# Editing a nanobody against a bacterial HTH crp-type domain-containing protein

Target sequence: MFNLEYFANDNYKVLKFLYDNQIQVKDEYYIVLSQQEIADMVQFSKLKTNGIMQELREKGFIANYENKRRKYVITDIGYKVIELMSKIR

Starting nanobody (VHH): EVQLVESGGGVVQPGGSLRLSCAASGFTYRPPTMYWYRQAAGIERELIASILYGGRTNYVDSVKGRFTISRDNSENTMYLQMNSLRAEDTGLYYCAAKTITPYGSNSYWGQGTLVTVSS

Co-folded model of the target and the binder:
Amino acid sequence: MFNLEYFANDNYKVLKFLYDNQIQVKDEYYIVLSQQEIADMVQFSKLKTNGIMQELREKGFIANYENKRRKYVITDIGYKVIELMSKIR
Amino acid sequence: EVQLVESGGGVVQPGGSLRLSCAASGFTYRPPTMYWYRQAAGIERELIASILYGGRTNYVDSVKGRFTISRDNSENTMYLQMNSLRAEDTGLYYCAAKTITPYGSNSYWGQGTLVTVSS
């Protein structure tokens, strides 16, 4: 069980943005964007975006795909957040 | 214990339809991506359709417009509606799912359901 209150605001905006911007290659879905590109598109500062992205990784909602800095995947738990928040919002 | 169980296979004439089901159980969290693969005799297993949580789908060209993948979140069941079936669609159809954790990913497979398209 994870704390949905963590996602009541800007943290969810970043996670949802990642979900909406996944690309598909064969049987894999991942995000290929720099943290500056993410910050620009969600309209946050780079510092704020970097902090949120780091917390999402540390809390296990996203991970780096193939240990590459600009490739991210959303974990099963991250998708669960998307599911639960979509039912509330 | 994770399980994927396919059903709905059978014998059908060319131009006919079948609906395959895949019941998923034992996952801690619903798999974000589920897949249909098929394997004809003497050929490697091929990915034919995928569905991401939220409904985003992808298909190989040979089935586009004829097959529809869908997912019922309430029953943790995936479907493949197969229309306008052709002899070349004959094969063993596998359900698959991928889980993703911070430690890596795992793939899970069902045992398959046989589809025969024959006059």
């Amino acid at each position: 069980m994870f704390n949905l209150e963590y996602f009541a605001n800007d943290n969810y905006k970043v996670l949802k943005f990642l979900y909406d911007n996944q690309i598909q290659v064969k049987d894999e879905y991942y995000i290929v964007l720099s943290q500056q590109e993410i910050a620009d598109m969600v309209q946050f500062s780079k510092l704020k975006t970097n902090g949120i992205m780091q917390e999402l990784r540390e809390k296990g909602f996203i991970a780096n795909y193939e240990n590459k800095r600009r490739k991210y995947v959303i974990t099963d738990i991250g998708y669960k957040v998307i599911e639960l928040m979509s039912k509330i919002r | 214990e994770v399980q994927l169980v396919e059903s709905g296979g059978g014998v059908v004439q060319p131009g006919g339809s079948l609906r395959l089901s895949c019941a998923a159980s034992g996952f801690t969290y619903r798999p974000p991506t589920m897949y249909w693969y098929r394997q004809a005799a003497g050929i490697e297993r091929e990915l034919i359709a995928s569905i991401l949580y939220g409904g985003r789908t992808n298909y190989v060209d040979s089935v586009k417009g004829r097959f529809t993948i869908s997912r019922d979140n309430s029953e943790n069941t995936m479907y493949l509606q197969m229309n306008s079936l052709r002899a070349e669609d004959t094969g063993l159809y596998y359900c698959a799912a991928k889980t993703i954790t911070p430690y890596g990913s795992n793939s899970y497979w069902g045992q398959g359901t046989l589809v025969t398209v024959s006059s």

The site on this HTH crp-type protein combined a helical face (target Y19, Y79, I82, E83), a stretch of strand and loop (target Q24, D27, E28, Y29), and the approach to a helix (target V73 to D76).

All structures and binding effects here were computed, not observed in experiments. Numbering is sequential along each chain, not an antibody scheme. Residues are the binder's unless marked as the target's, and "the reference" means the best design up to that point.

## 1. R30D/R56K

R30 in CDR1 formed a salt bridge with target E83, and R56 in CDR2 hydrogen-bonded to the backbone of target Q22. The pair was predicted to be harmless, and the starting design remained the reference. D30 put a like charge near target E83, while K56 only grazed target Y19, D20 and Q22, suggesting that neither arginine contact was essential.

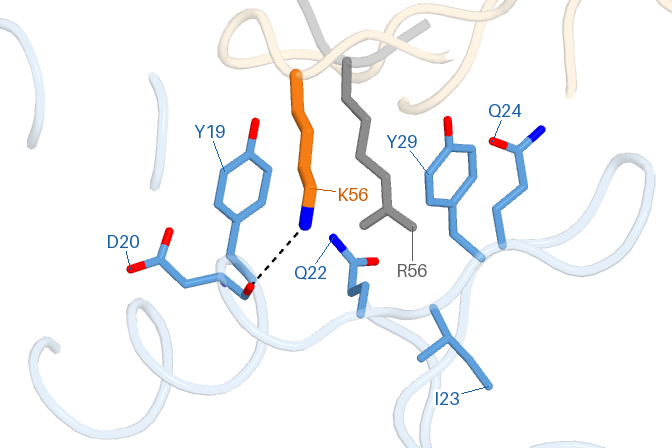
R56K near target Y19, D20 and Q22, with the old side chain gray, the new one orange and target residues blue. In every panel, a dashed line is a polar contact in that particular model; the text follows the consensus of the predictions, so the two can differ.

## 2. P32T/L52E

P32 in CDR1 rested against target D76 and Y79, and L52 in CDR2 against target Y29 and Y79. The predicted loss was large. No reliable binding pose emerged, so there were no new contacts to interpret. Burying a carboxylate between aromatic rings or loosening a proline-stiffened loop could each have been responsible.

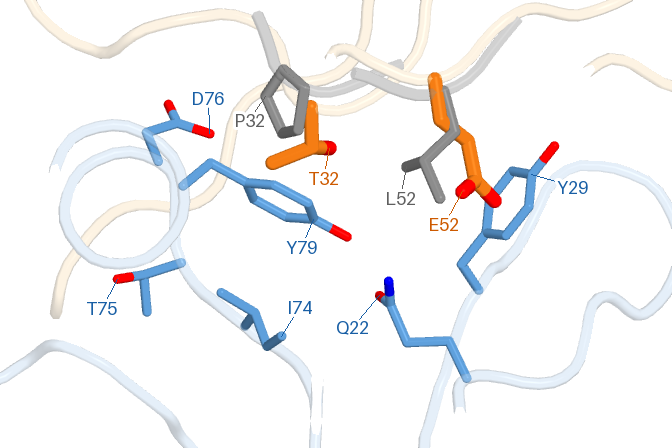
L52E and P32T overlaid on the reference pose, near target Y29, D76 and Y79.

## 3. Y29H/Y53F

Binder Y29 in CDR1 lay against target D76, I77 and K80. Y53 in CDR2 contacted target Y19, Y79, I82 and E83. The design scored level with the reference and was not kept. H29 made only glancing contact, while F53 retained most of the packing and a backbone hydrogen bond to target Y19. The hydroxyl at 53 therefore seemed dispensable.

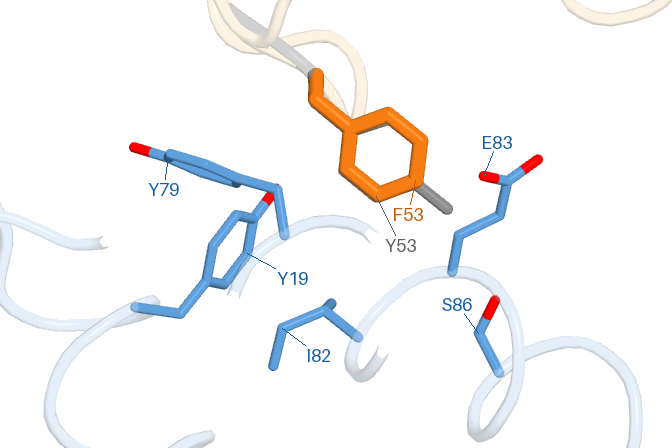
Y53F beside target Y19, Y79, I82 and E83.

## 4. T33I/S50T

T33 in CDR1 touched target Y29, and S50 in CDR2 hydrogen-bonded to target Q24 and Y29. This design came out ahead in the prediction and became the reference. Both new side chains packed against target Y29, and T50 kept the hydrogen bond to it. Extra nonpolar surface around that ring probably helped, though the two contributions could not be separated.

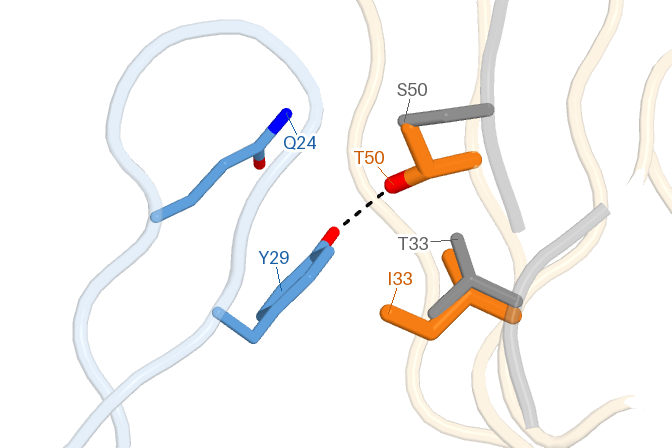
S50T and T33I with target Q24 and Y29.

## 5. Y35R/P102S

Y35 in CDR1 leaned on target D27 and hydrogen-bonded to its backbone, while P102 in CDR3 sat against target G60 and T75. The edits were predicted to be very harmful, and the binder could not be placed with confidence. Trading two rings for more flexible residues may have spoiled the fit in both places.

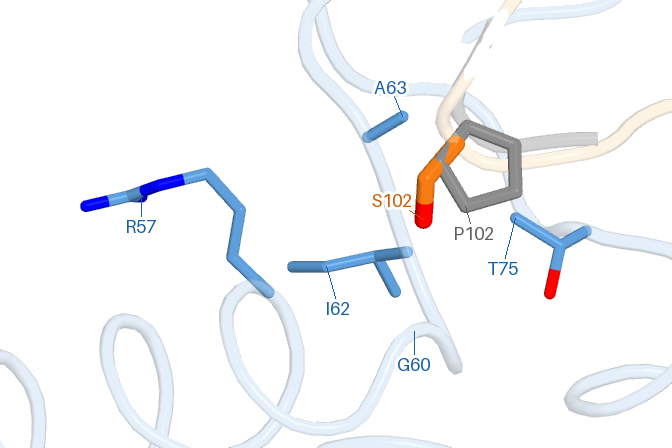
P102S near target G60, A63 and T75.

## 6. R30F/G54D

R30 paired with target E83, and G54 in CDR2 scarcely reached target Y19. Predicted affinity increased, and both edits were carried forward. F30 found no stable partner, whereas D54 packed against target Y19 and hydrogen-bonded to it. Nearby, the bonds from the Y53 backbone to target Y19 and from R56 to target Q22 disappeared. The contacts pointed to D54 as the likelier source of the gain, but it was not tested alone.

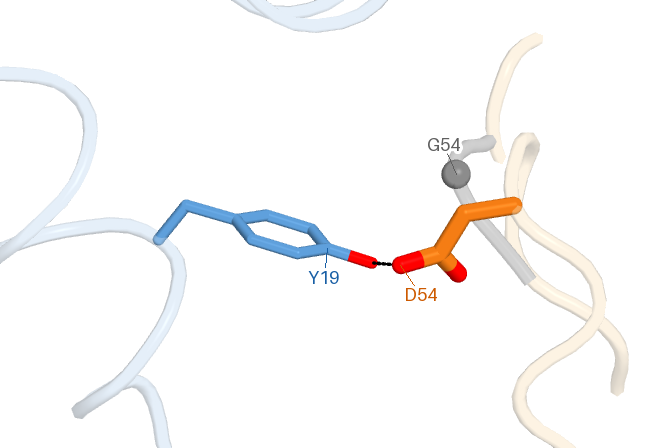
G54D beside target Y19.

## 7. P32N/I100H

P32 contacted target D76 and Y79. I100 in CDR3 lay on target V73 and T75, with its backbone hydrogen-bonded to target D76. The design scored far below the reference. N32 hydrogen-bonded to target Y79 but left target D76, and H100 kept the backbone bonds but left target T75. I33 also lost target Y79. New polar contacts apparently could not replace the lost packing.

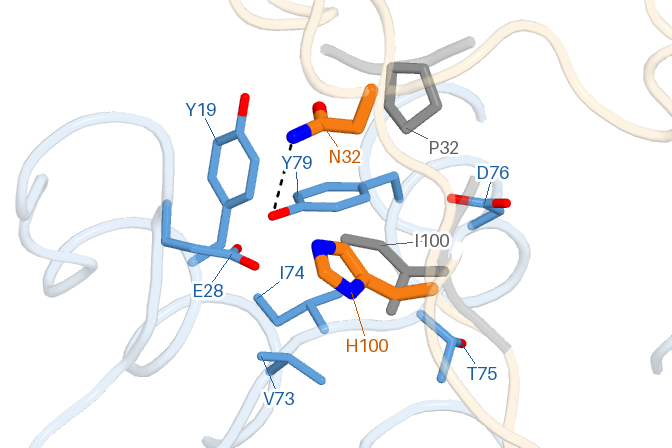
I100H and P32N among target V73, T75, D76 and Y79.

## 8. D54T/R56K

D54 hydrogen-bonded to target Y19. R56 by now touched that ring too and formed a salt bridge with target D20, although it sat near the like charge of target K16. The result was a predicted loss. T54 kept the hydrogen bond, but K56 lost the salt bridge and Y53 slipped off target Y19 and I82. Since R56K had been tolerated in design 1, suspicion fell more on T54.

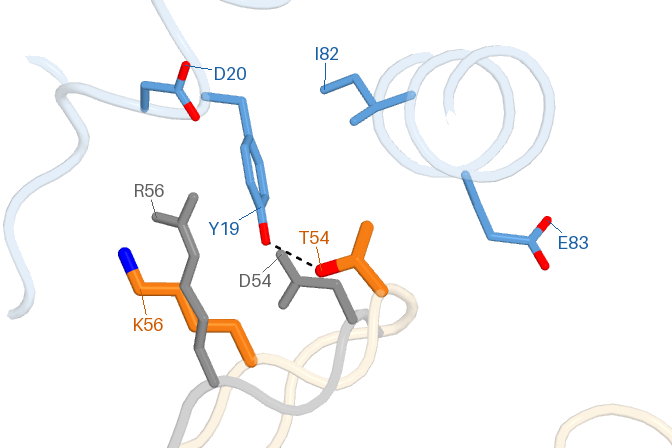
D54T and R56K near target Y19, D20 and I82.

## 9. Y29L/Y35K

Binder Y29 touched target K80, and Y35 held target D27 through packing and a bond to its backbone. The design came out behind in the prediction. L29 shifted to target D76 and I77, and K35 kept both contacts with target D27 while adding a salt bridge. These local changes did not explain the loss, though Y53 also came away from target Y19, Y79 and I82, which may have mattered more.

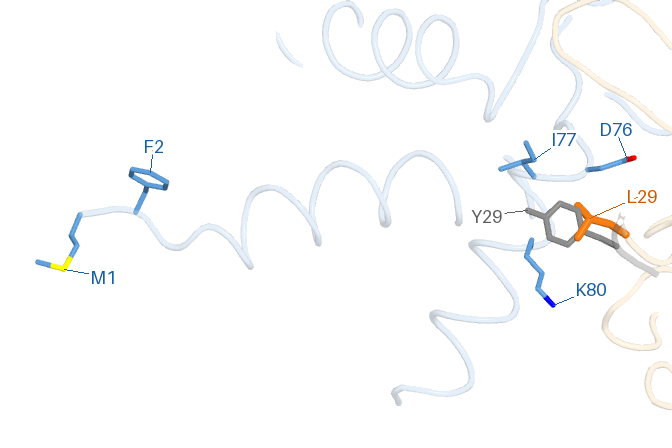
Y29L near target D76, I77 and K80.

## 10. T50A/R56F

T50 hydrogen-bonded to target Q24 and Y29, while R56 engaged target Y19 and D20. Predicted affinity decreased. A50 still touched target Y29 but could make neither bond, and F56 merely brushed target Y19. A plausible reading is that both edits gave up polar contacts without supplying much packing in return.

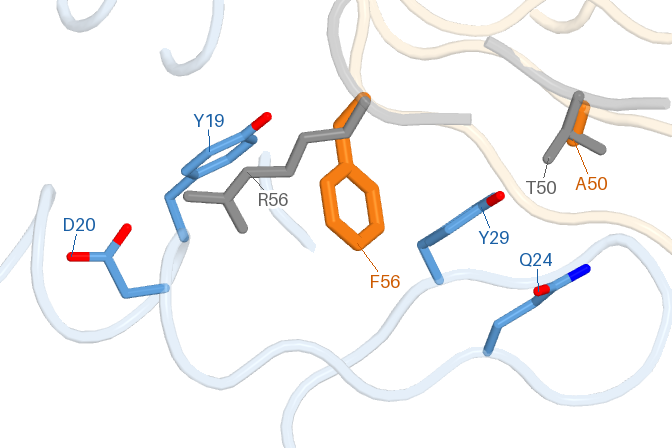
T50A and R56F with target Y19, D20, Q24 and Y29.

## 11. Y29I/T50L

Binder Y29 rested on target K80, and T50 bonded to target Q24 and Y29. The swap was predicted to be harmless, leaving the reference unchanged. I29 lay against target D76 and I77, and L50 against target Y29. The hydrogen bonds at 50 thus looked replaceable, perhaps because leucine offered nonpolar bulk that alanine lacked.

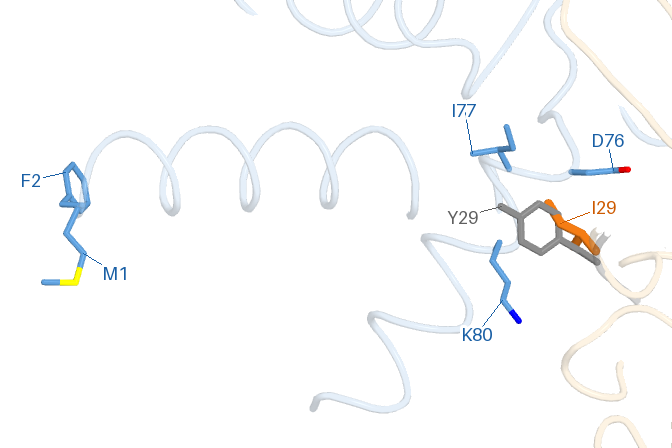
Y29I beside target D76, I77 and K80.

## 12. Y53R/T99H

Y53 spanned target Y19, Y79, I82 and E83, whereas T99 in CDR3 only skimmed target D76. A large predicted loss followed, with no dependable pose. Arginine may have been a poor substitute for a ring on this largely nonpolar patch, even with target E83 nearby. The bulkier H99 could also have disturbed CDR3.

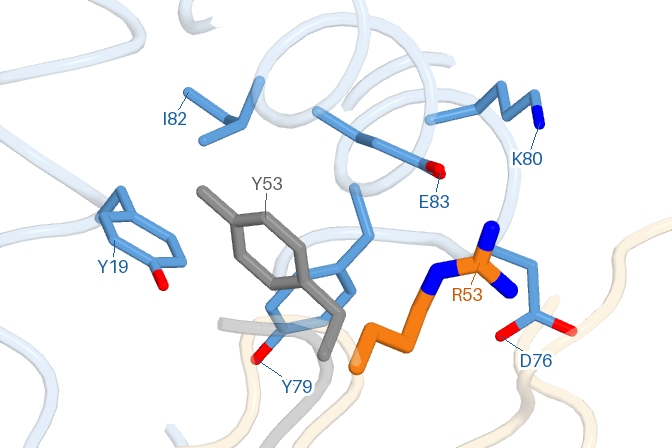
Y53R with target Y19, Y79, I82 and E83.

## 13. L52H/I100L

L52 contacted target Y19 and Y29, and the I100 side chain covered target V73 and T75. This design came out far behind in the prediction. H52 lost target Y19, and L100 lost target V73 while retaining its backbone bonds to target D76. Polarity between the tyrosines, altered branching at 100, or both could have caused the drop.

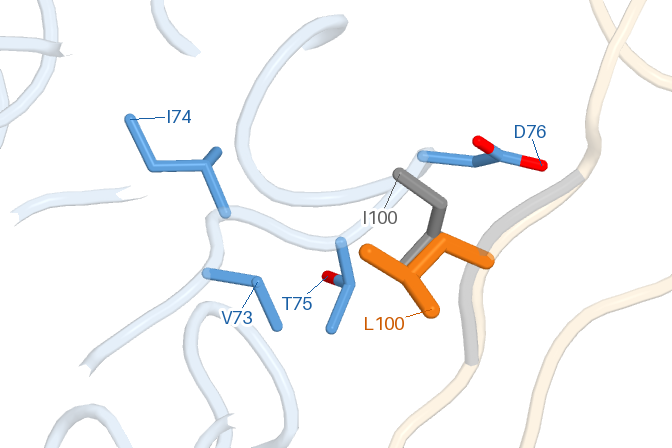
I100L along target V73, I74, T75 and D76.

## 14. Y29T/D54K

Binder Y29 met target K80, and D54 both touched and hydrogen-bonded to target Y19. The pair was predicted to be harmful. T29 hardly reached target D76, K54 only grazed target Y19 and S86, and both I33 and Y53 lost target Y79. As position 29 had tolerated other edits, losing the aspartate seemed the likelier cause.

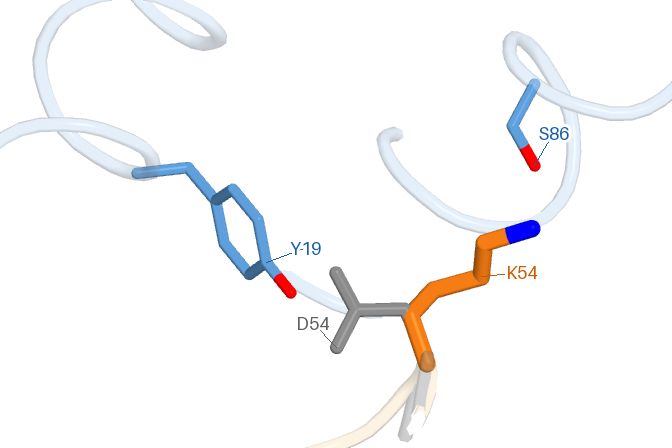
D54K near target Y19 and S86.

## 15. R56K/S107M

R56 touched target Y19 and paired with target D20, close to the positive charge of target K16. S107 in CDR3 had no lasting target contact. The edits gave a predicted gain, and this design became the reference.

M107 packed against target D27, and framework Y37 gained a hydrogen bond to the same residue. K56 largely withdrew, giving up both the salt bridge and the close like charge, and T50 traded its bond to target Y29 for packing. Neither earlier design with R56K had improved, so M107 was the more probable contributor, though it was never isolated.

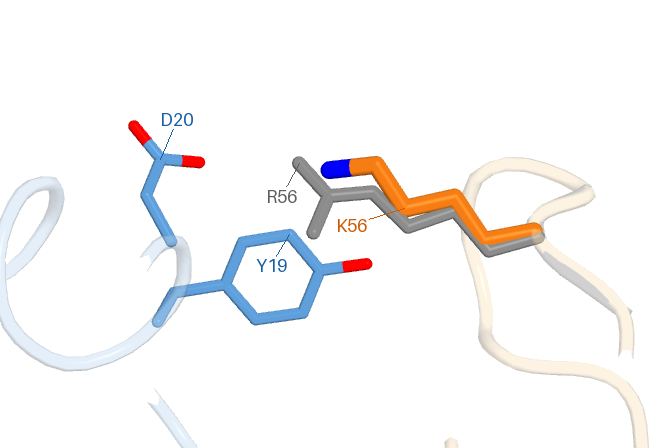
R56K beside target Y19 and D20.

## 16. P32S/D54L

P32 sat on target D76 and Y79, and D54 bonded to target Y19. Predicted affinity decreased sharply. S32 hydrogen-bonded to target D76, and L54 spread across target Y19, I82 and E83, but the bond from 54 was gone and Y53 lost target Y19. Leucine may have crowded its neighbor, and serine may have left CDR1 too flexible.

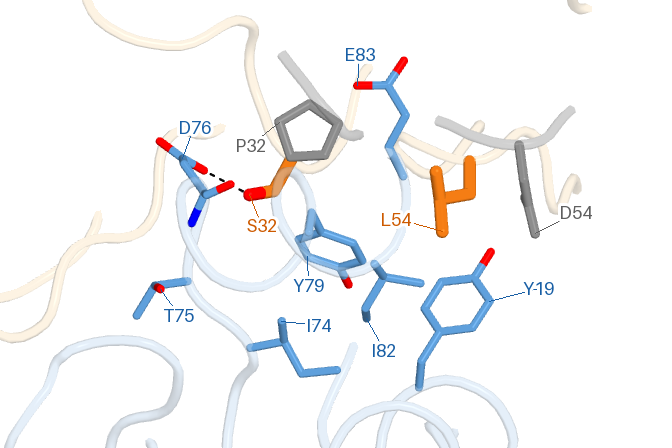
D54L and P32S among target Y19, D76, Y79, I82 and E83.

## 17. Y53W/D54M

Y53 lay across target Y19, Y79, I82 and E83, next to the bond between D54 and target Y19. The design scored far below the reference. W53 hydrogen-bonded to target E83 but left the other three, and M54 touched target Y19 without bonding. The indole may have been too large for the patch, although every other design that replaced D54 had also fallen behind.

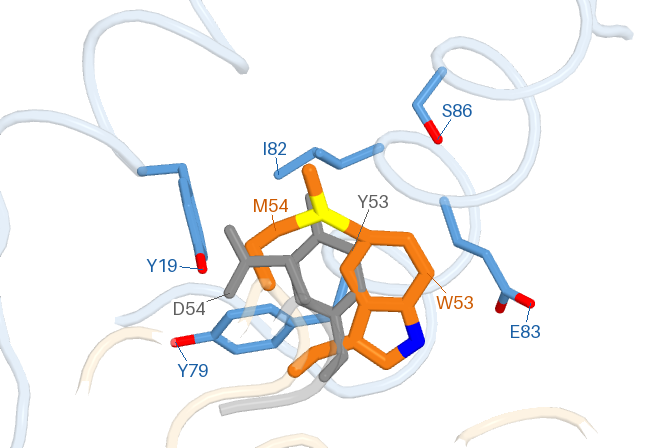
Y53W and D54M near target Y19, Y79, I82 and E83.

## 18. I33E/Y35L

I33 bridged target Y29 and Y79, and Y35 bonded to the backbone of target D27. These edits were predicted to be strongly harmful. E33 kept only target Y29, L35 touched target D27 without the hydrogen bond, and K98 in CDR3 lost its salt bridge to target E28. An acid near this acidic loop and the missing tyrosine hydroxyl were both plausible costs.

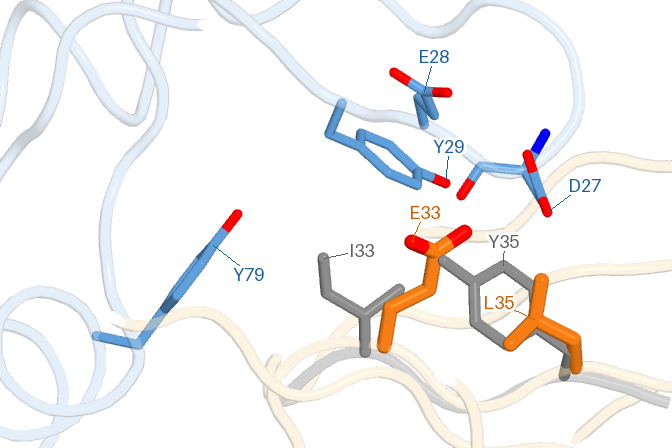
I33E and Y35L with target D27, E28, Y29 and Y79.

## 19. Y29F/I100T

Binder Y29 contacted target K80, while I100 lay on target V73 and T75. Predicted affinity was essentially unchanged, and the reference stood. F29 reached target D76, I77 and K80. T100 kept target T75 and the backbone bonds to target D76, but lost target V73, and K98 lost its salt bridge to target D27.

Losing target V73 was therefore unlikely to explain design 13 by itself. Threonine shares isoleucine's beta branching, which may have suited this stretch of backbone better than leucine or histidine did.

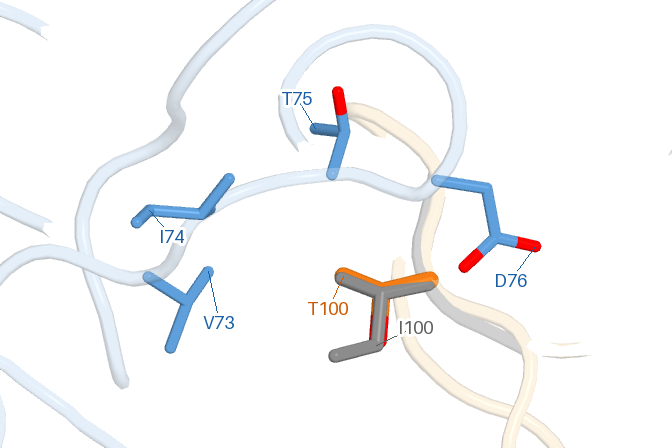
I100T along target V73, I74, T75 and D76.

## The best design and what this target favors

Design 15 was the best overall. It carried R30F/T33I/S50T/G54D/R56K/S107M and scored far above the starting nanobody, with a confidently predicted interface.

Final sequence: EVQLVESGGGVVQPGGSLRLSCAASGFTYFPPIMYWYRQAAGIERELIATILYDGKTNYVDSVKGRFTISRDNSENTMYLQMNSLRAEDTGLYYCAAKTITPYGSNMYWGQGTLVTVSS

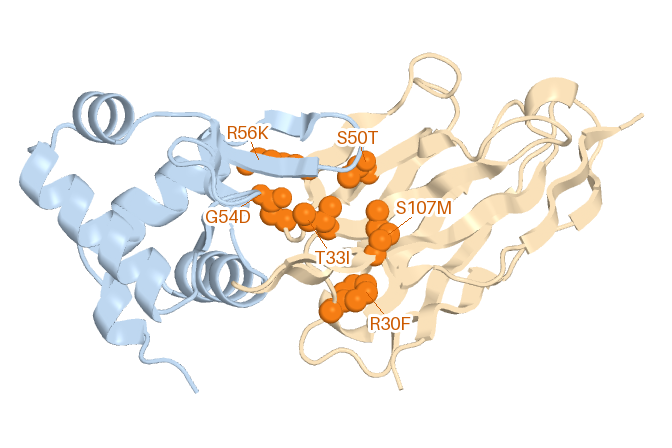
The whole final complex, with the target pale blue, the binder pale orange and side chains that differ from the start as orange spheres.

Because edits came in pairs, preferences at single positions remain inferences. The predictions favored nonpolar packing around target Y19, Y29 and Y79, supplied by proline at 32, isoleucine at 33, leucine at 52 and tyrosine or phenylalanine at 53. Beside this core, they favored aspartate at 54 for bonding to target Y19, and threonine or leucine at 50 against target Y29.

At the target's acidic D27 and E28, the favored arrangement combined hydrogen bonds from Y35 and Y37, salt bridges from K98 and packing from M107. Near target T75 and D76, it used a beta-branched residue at 100, bonded through its backbone, together with P102. Binder positions 29, 30 and 56 appeared more forgiving.

The predictions argued against charged residues at 33, 35, 52 or 53, histidine at 52, tryptophan at 53, and replacing P32, Y35 or D54. Designs that added a hydrogen bond or salt bridge while loosening the packing on the target's tyrosines usually came out behind.